User: The target is the chaperone NapD from Pectobacterium: MSTVWHVCSVVVHVKTERMAAVSDVLEKLPNVEVAASDSDTGKMAVVLESDSEDTLLKHIASIRELAGVLAVSLVYHQLDEQSQGEEIP

The starting minibinder is: SEEAERFFTRLFNRMINRLMEELRARGGPSLREIVRVALAKAFRVLQAGLSPEEMARELEEVRREVLREILSQ

Structure prediction before any mutation:
Amino acid sequence: MSTVWHVCSVVVHVKTERMAAVSDVLEKLPNVEVAASDSDTGKMAVVLESDSEDTLLKHIASIRELAGVLAVSLVYHQLDEQSQGEEIP
Amino acid sequence: SEEAERFFTRLFNRMINRLMEELRARGGPSLREIVRVALAKAFRVLQAGLSPEEMARELEEVRREVLREILSQ
């Protein structure tokens, strides 16, 4: 079995005046991408991946602590099937 | 809205599973890419305050949009 990748997505609710700053921080994080955002509602859809669930949980916790972040809700979490189906030397 | 988020989450997860099965043929995209494209398109559904039936219809349209975008490449 090869390394197993975890993929998850969260909805981040931010104070609207903080969205640009939070987005800038998120876009600089490795393996984190803002898939969509709505400045009227202060909500951001974010995709994260890692080779460990612990790392994902730590990133989510860090996002929750950013100034202006009101909530972070988990929407999706699964293993990447491609890594489960093959051995990688 | 918590109830709506839970319902959205259930439908979104089901949609991703279907997309993985439909796109896993030789050369299919990674789970990360499917989730990114699907989430970007489904974001409006999450925020629209739809009934469960309306949400299911909108997410079925999202699934078709994702297939169209990925398979057209």

How does it sit?

Reply: Two helices lie against the target's strands. On the first, binder Phe8, Thr9, Phe12, Asn13 and Ile16 cover target Val75 and Tyr76. On the second, binder Leu31, Val35, Leu39, Phe43 and Leu46 meet a largely hydrophobic surface, while Arg32 pairs with target Glu33 and Glu49. All structures here are computed, so every effect on binding is a prediction, not a measurement.

User: Binder Phe43 touches target Ala36, Ser37, Asp38, Lys43, Met44 and Ala45. What's Phe43Ile likely to do to binding?

Reply: Likely enhance it, so this becomes the incumbent. Isoleucine keeps only target Lys43, Met44 and Ala45, and binder Gln47 loses its hydrogen bonds, but binder Arg36 gains target Val47. A compact hydrophobic group may let the helix seat better.

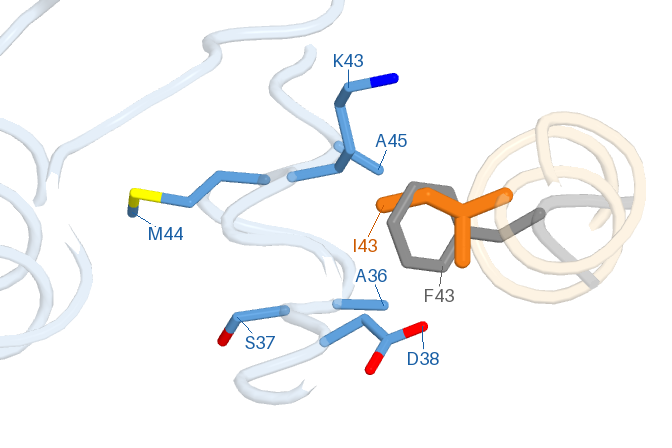
Phe43Ile near target Lys43, Met44 and Ala45, with the old side chain gray, the new one orange and target residues blue. Each close-up shows one of several predicted models, with close polar atoms joined by dashes; the text follows the consensus of the predictions, so the two can differ.

User: Binder Pro29, in a loop, has no steady target contact. If we make Pro29Asn, do we lose affinity?

Reply: Yes, predicted affinity falls. Asparagine makes no steady contact either, so contacts don't explain it; proline may usefully stiffen the loop.

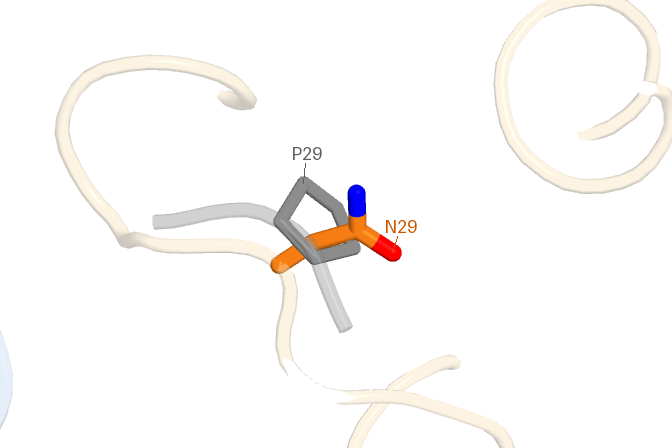
Pro29Asn, with no target residue close enough to draw.

User: Binder Leu39 touches target Ala45, and Ile43 touches target Lys43, Met44 and Ala45. Is the Leu39Phe/Ile43Phe variant going to bind worse?

Reply: Yes, it is predicted to. The rings add target Ser9, Val10, Ala36 and Ser37, but binder Leu46 leaves target Val11. Restoring the less favored Phe43 could account for the drop, so Phe39's effect is unclear.

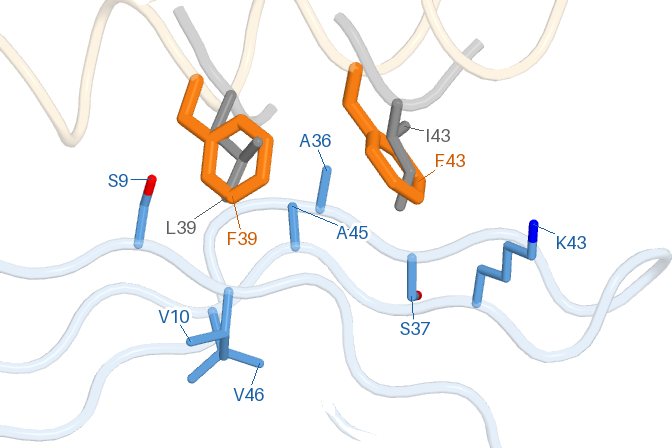
Leu39Phe/Ile43Phe near target Ser9, Val10, Ala36 and Ala45.

User: Binder Arg36 lies against target Glu33 and Val47. Determine whether Arg36Lys retains, exceeds or falls short of the incumbent's binding.

Reply: It is expected to retain it, and Arg36 stays. Lysine keeps both contacts and forms a salt bridge with target Glu33, suggesting either long, positive side chain serves.

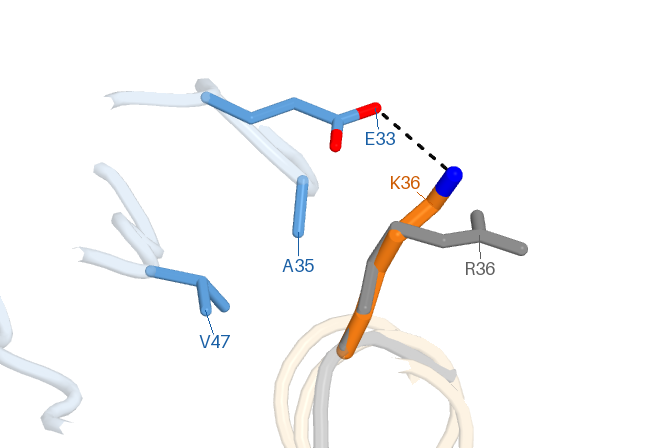
Arg36Lys near target Glu33 and Val47.

User: Binder Arg32 touches target Val7 and pairs with Glu33 and Glu49, beside binder Arg36 on target Glu33 and Val47. What's Arg32Leu/Arg36Gln likely to do?

Reply: Likely diminish binding greatly. Leucine meets target Val7, Val47 and Glu49, and glutamine hydrogen-bonds to Glu33. Removing both positive charges from this acidic patch may be the cost, though neither mutation is isolated.

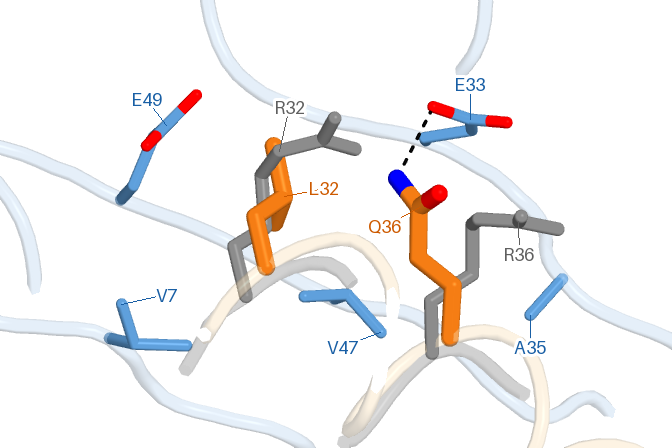
Arg32Leu/Arg36Gln near target Glu33, Val47 and Glu49.

User: Binder Asn13 hydrogen-bonds to the target's Val75 backbone and touches Tyr76. Does Asn13Gln lose affinity?

Reply: Yes, modelled affinity falls. Glutamine keeps target Tyr76 but loses the hydrogen bond, probably because its extra methylene misplaces the amide.

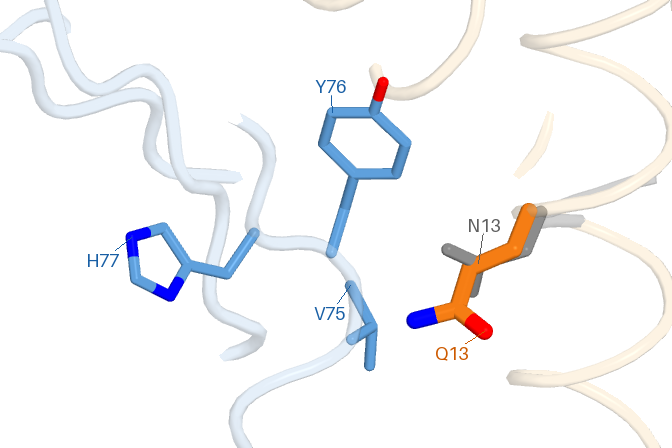
Asn13Gln near target Val75 and Tyr76.

User: Binder Leu31 rests on target Val7, Tyr76 and Asp80, and Arg36 on target Glu33 and Val47. Will Leu31Met/Arg36Asp bind worse?

Reply: Yes, far worse by prediction. No reliable bound arrangement emerges, so there are no contacts to read. Aspartate could repel target Glu33, but methionine may contribute too.

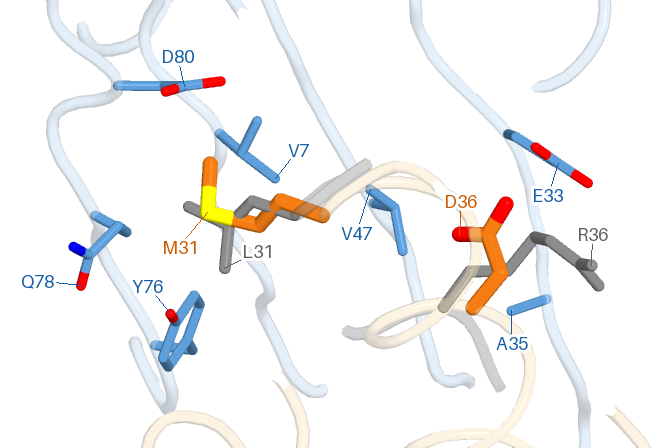
Leu31Met/Arg36Asp with target Val7, Glu33, Val47 and Tyr76.

User: Binder Ile43 sits on target Lys43, Met44 and Ala45. Does Ile43Glu retain, exceed or fall short of the incumbent's binding?

Reply: It is predicted to fall far short. Glutamate gives up that packing and lies near target Asp38, where like charges probably repel. Binder Asn13 also loses its hydrogen bond, and Leu31 much of its packing.

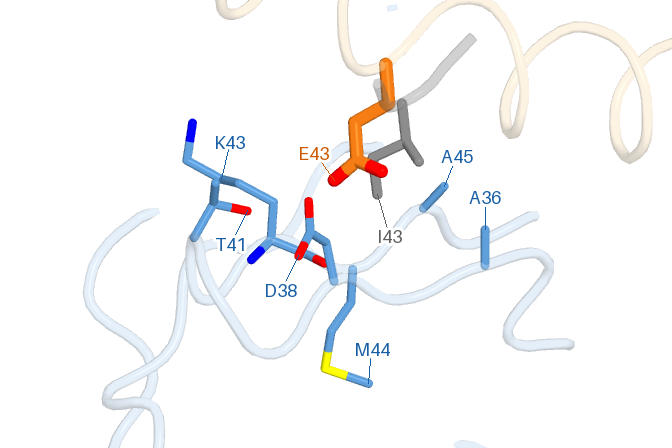
Ile43Glu near target Asp38, Lys43 and Ala45.

User: Starting from that same isoleucine and its contacts, what's Ile43Pro likely to do to binding?

Reply: Likely diminish it severely. The complex cannot be modelled with confidence. Proline lacks the backbone NH that a helix uses for hydrogen bonding, so it may distort the second helix.

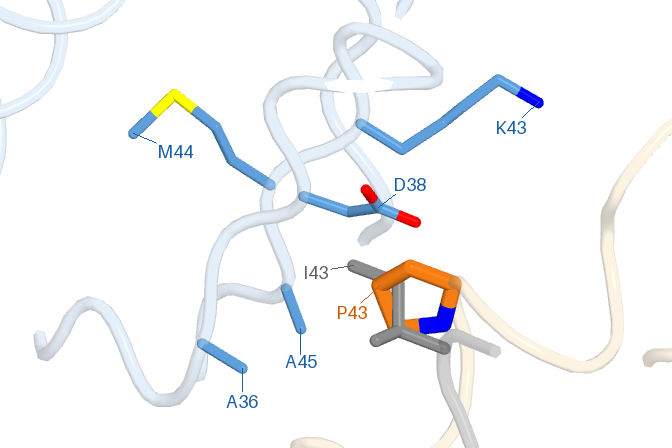
Ile43Pro with target Lys43, Met44 and Ala45.

User: Binder Phe12 touches target Tyr76, as does binder Leu31, which also meets target Val7 and Asp80. If we make Phe12Leu/Leu31Phe, do we lose affinity?

Reply: Yes, predicted affinity falls sharply. Leu12 meets target Val75, Phe31 meets target Val7 and Gln78, and binder Asn13 loses its hydrogen bond. Both mutated positions abandon target Tyr76, a plausible cause, though blame can't be divided.

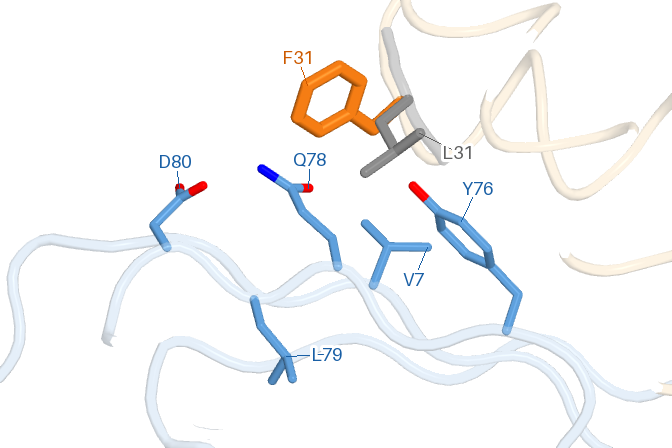
Leu31Phe near target Val7, Tyr76 and Gln78.

User: Neither binder Glu5 nor Gln47 has a steady target contact in the incumbent. Is Glu5Met/Gln47Glu going to bind worse?

Reply: No, it is predicted to bind better and becomes the incumbent, keeping Ile43. Methionine lies against target Ser73, while glutamate only grazes target Thr41. Extending the first helix's packing may help, but neither mutation is tested alone.

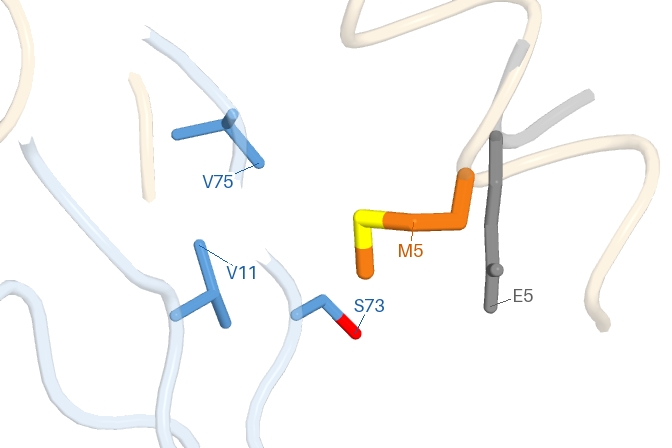
Glu5Met near target Val11, Ser73 and Val75.

User: Binder Arg32 has salt bridges to target Glu33 and Glu49. Determine whether Arg32Gly retains, exceeds or falls short of the new incumbent's binding.

Reply: Computed binding is retained, and Arg32 stays. Glycine only brushes target Val7, Glu49 and Asp80, but binder Arg36 now pairs with target Glu33, perhaps compensating. Arg32's salt bridges look dispensable here.

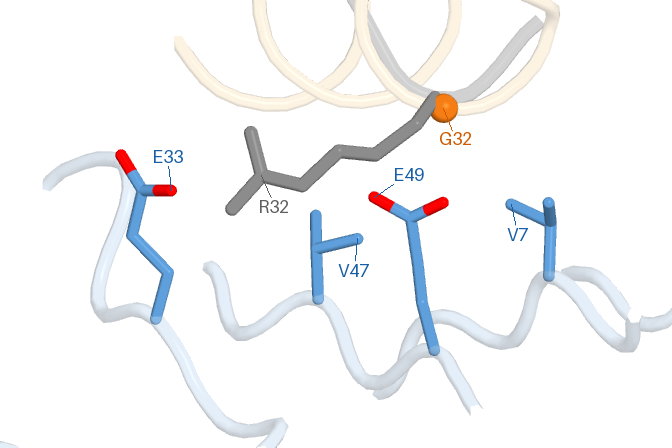
Arg32Gly near target Val7, Glu33 and Glu49.

User: Binder Asn17 has no steady contact, and Ile43 now rests on target Ala36 and Ala45. What's Asn17His/Ile43Phe likely to do?

Reply: Likely diminish binding. Histidine finds no steady partner. Phenylalanine recovers its broad starting contacts while binder Arg36 loses target Val47. This fits the earlier preference for isoleucine, though histidine may play a part.

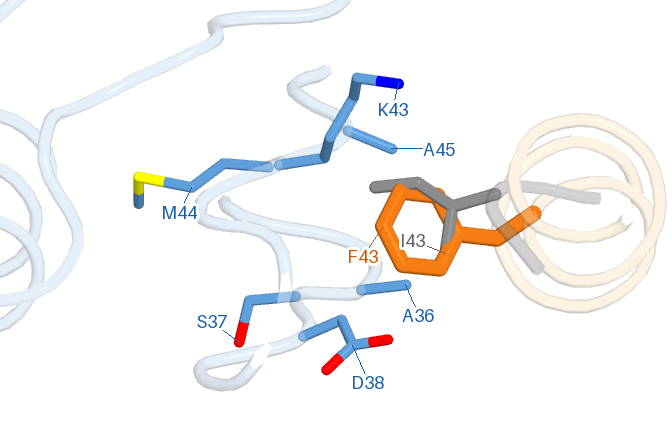
Ile43Phe near target Ala36, Asp38, Lys43 and Ala45.

User: Binder Leu31 touches target Val7, Tyr76 and Asp80, and Arg32 pairs with target Glu33 and Glu49. Do we lose affinity with Leu31Phe/Arg32Val?

Reply: Yes, the predicted loss is large. Phenylalanine trades target Asp80 for Gln78, and valine merely touches target Glu49, although binder Arg36 again pairs with Glu33. Since glycine is tolerated at 32, the bulkier ring at 31 is suspect, but valine isn't cleared.

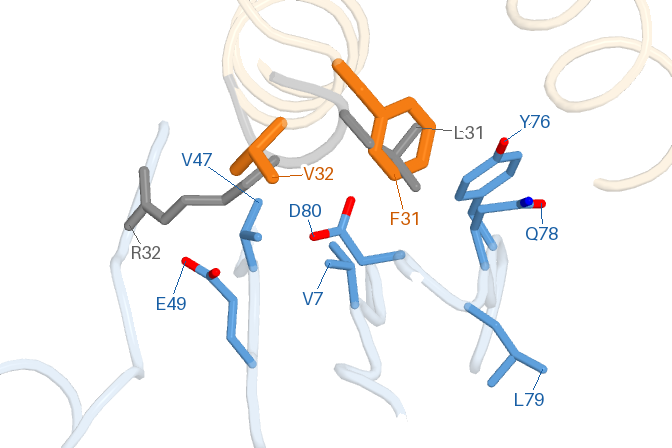
Leu31Phe/Arg32Val near target Val7, Glu49, Tyr76 and Gln78.

User: Binder Asn13 bonds to the target's Val75 backbone and touches Tyr76; binder Arg36 meets target Glu33 and Val47. Will Asn13Met/Arg36Ala bind worse?

Reply: Yes, far worse in the prediction. Methionine keeps target Tyr76 without the hydrogen bond, and alanine scarcely reaches target Glu33, Ala35 and Val47. Both losses may matter.

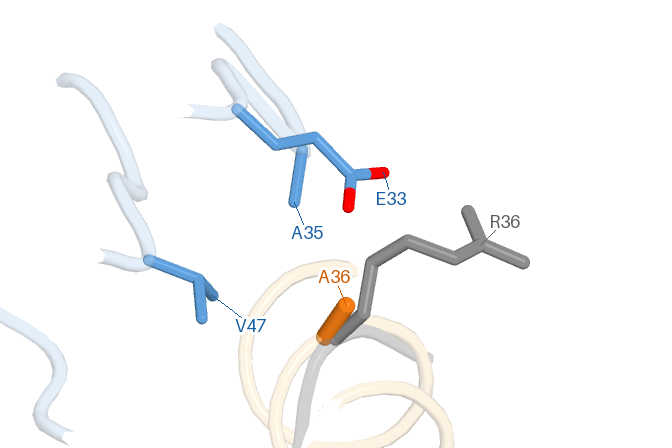
Arg36Ala near target Glu33, Ala35 and Val47.

User: Binder Met5 touches target Ser73, and binder Phe12 touches target Tyr76. Does Met5Gln/Phe12Val retain, exceed or fall short of the incumbent's binding?

Reply: It is expected to fall short. Glutamine keeps target Ser73, while valine meets target Val75 instead of Tyr76, which gains a hydrogen bond from binder Asn17. Losing the ring, methionine's hydrophobicity or both could explain it.

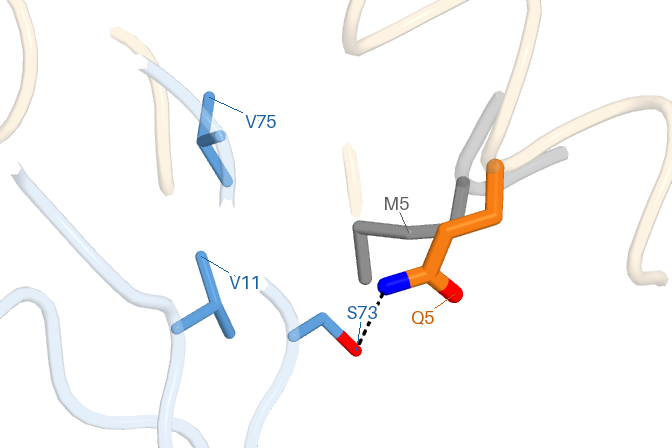
Met5Gln near target Val11, Ser73 and Val75.

User: Binder Met5 rests on target Ser73, and binder Thr9 on target Val75. What's Met5Ser/Thr9Ser likely to do?

Reply: Likely diminish binding greatly. Ser5 has no steady contact, and Ser9 hydrogen-bonds to the target's Val75 backbone. That bond apparently cannot replace the nonpolar packing lost across the pair.

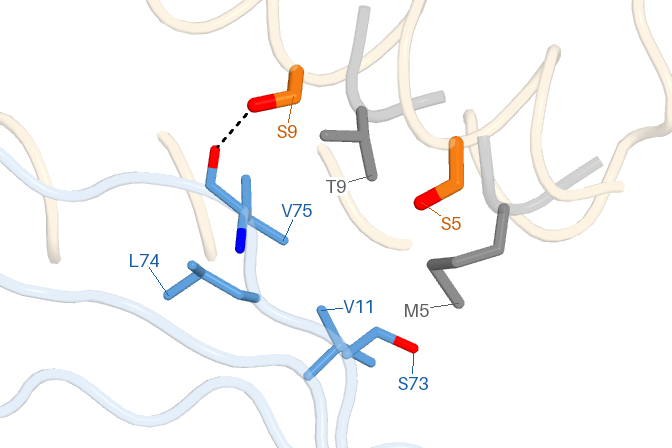
Met5Ser/Thr9Ser near target Ser73, Leu74 and Val75.

User: Which design comes out best, and what does this target want?

Reply: The best carries Glu5Met/Phe43Ile/Gln47Glu and is predicted to bind far better than the start, with a confidently modelled interface.

Its sequence is: SEEAMRFFTRLFNRMINRLMEELRARGGPSLREIVRVALAKAIRVLEAGLSPEEMARELEEVRREVLREILSQ

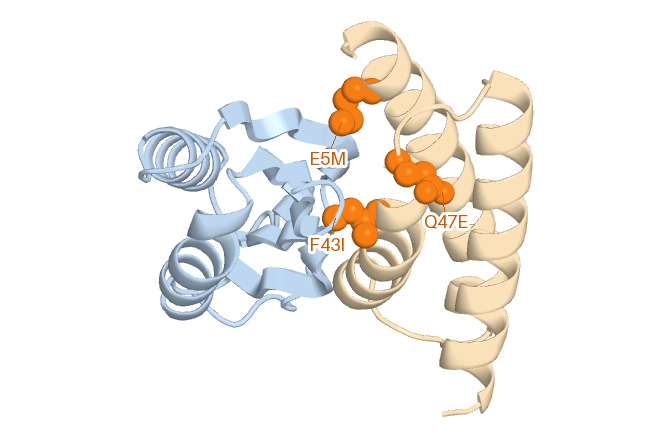
The final complex, with the target pale blue, the binder pale orange and side chains differing from the start as orange spheres.

On the binder's first helix, the predictions favor Asn13, whose short amide reaches the target's Val75 backbone. Around it, they lean toward Met5 on target Ser73, Thr9 on Val75 and Phe12 on Tyr76, though this evidence comes from paired mutations. Binder Phe8 and Ile16 add packing but are untested.

On the second helix, they favor compact, hydrophobic Ile43 over target Ala36 and Ala45. Paired mutations also point to Leu31 against target Val7 and Tyr76, and a long, positive side chain at binder position 36 beside target Glu33, where lysine matches arginine. Binder Arg32 can give way to glycine, whereas Pro29 is worth keeping despite lacking steady contacts.

The predictions disfavor phenylalanine, glutamate or proline at binder position 43, a longer side chain at 13 and, less certainly, a ring at 31 or loss of positive charge at 36.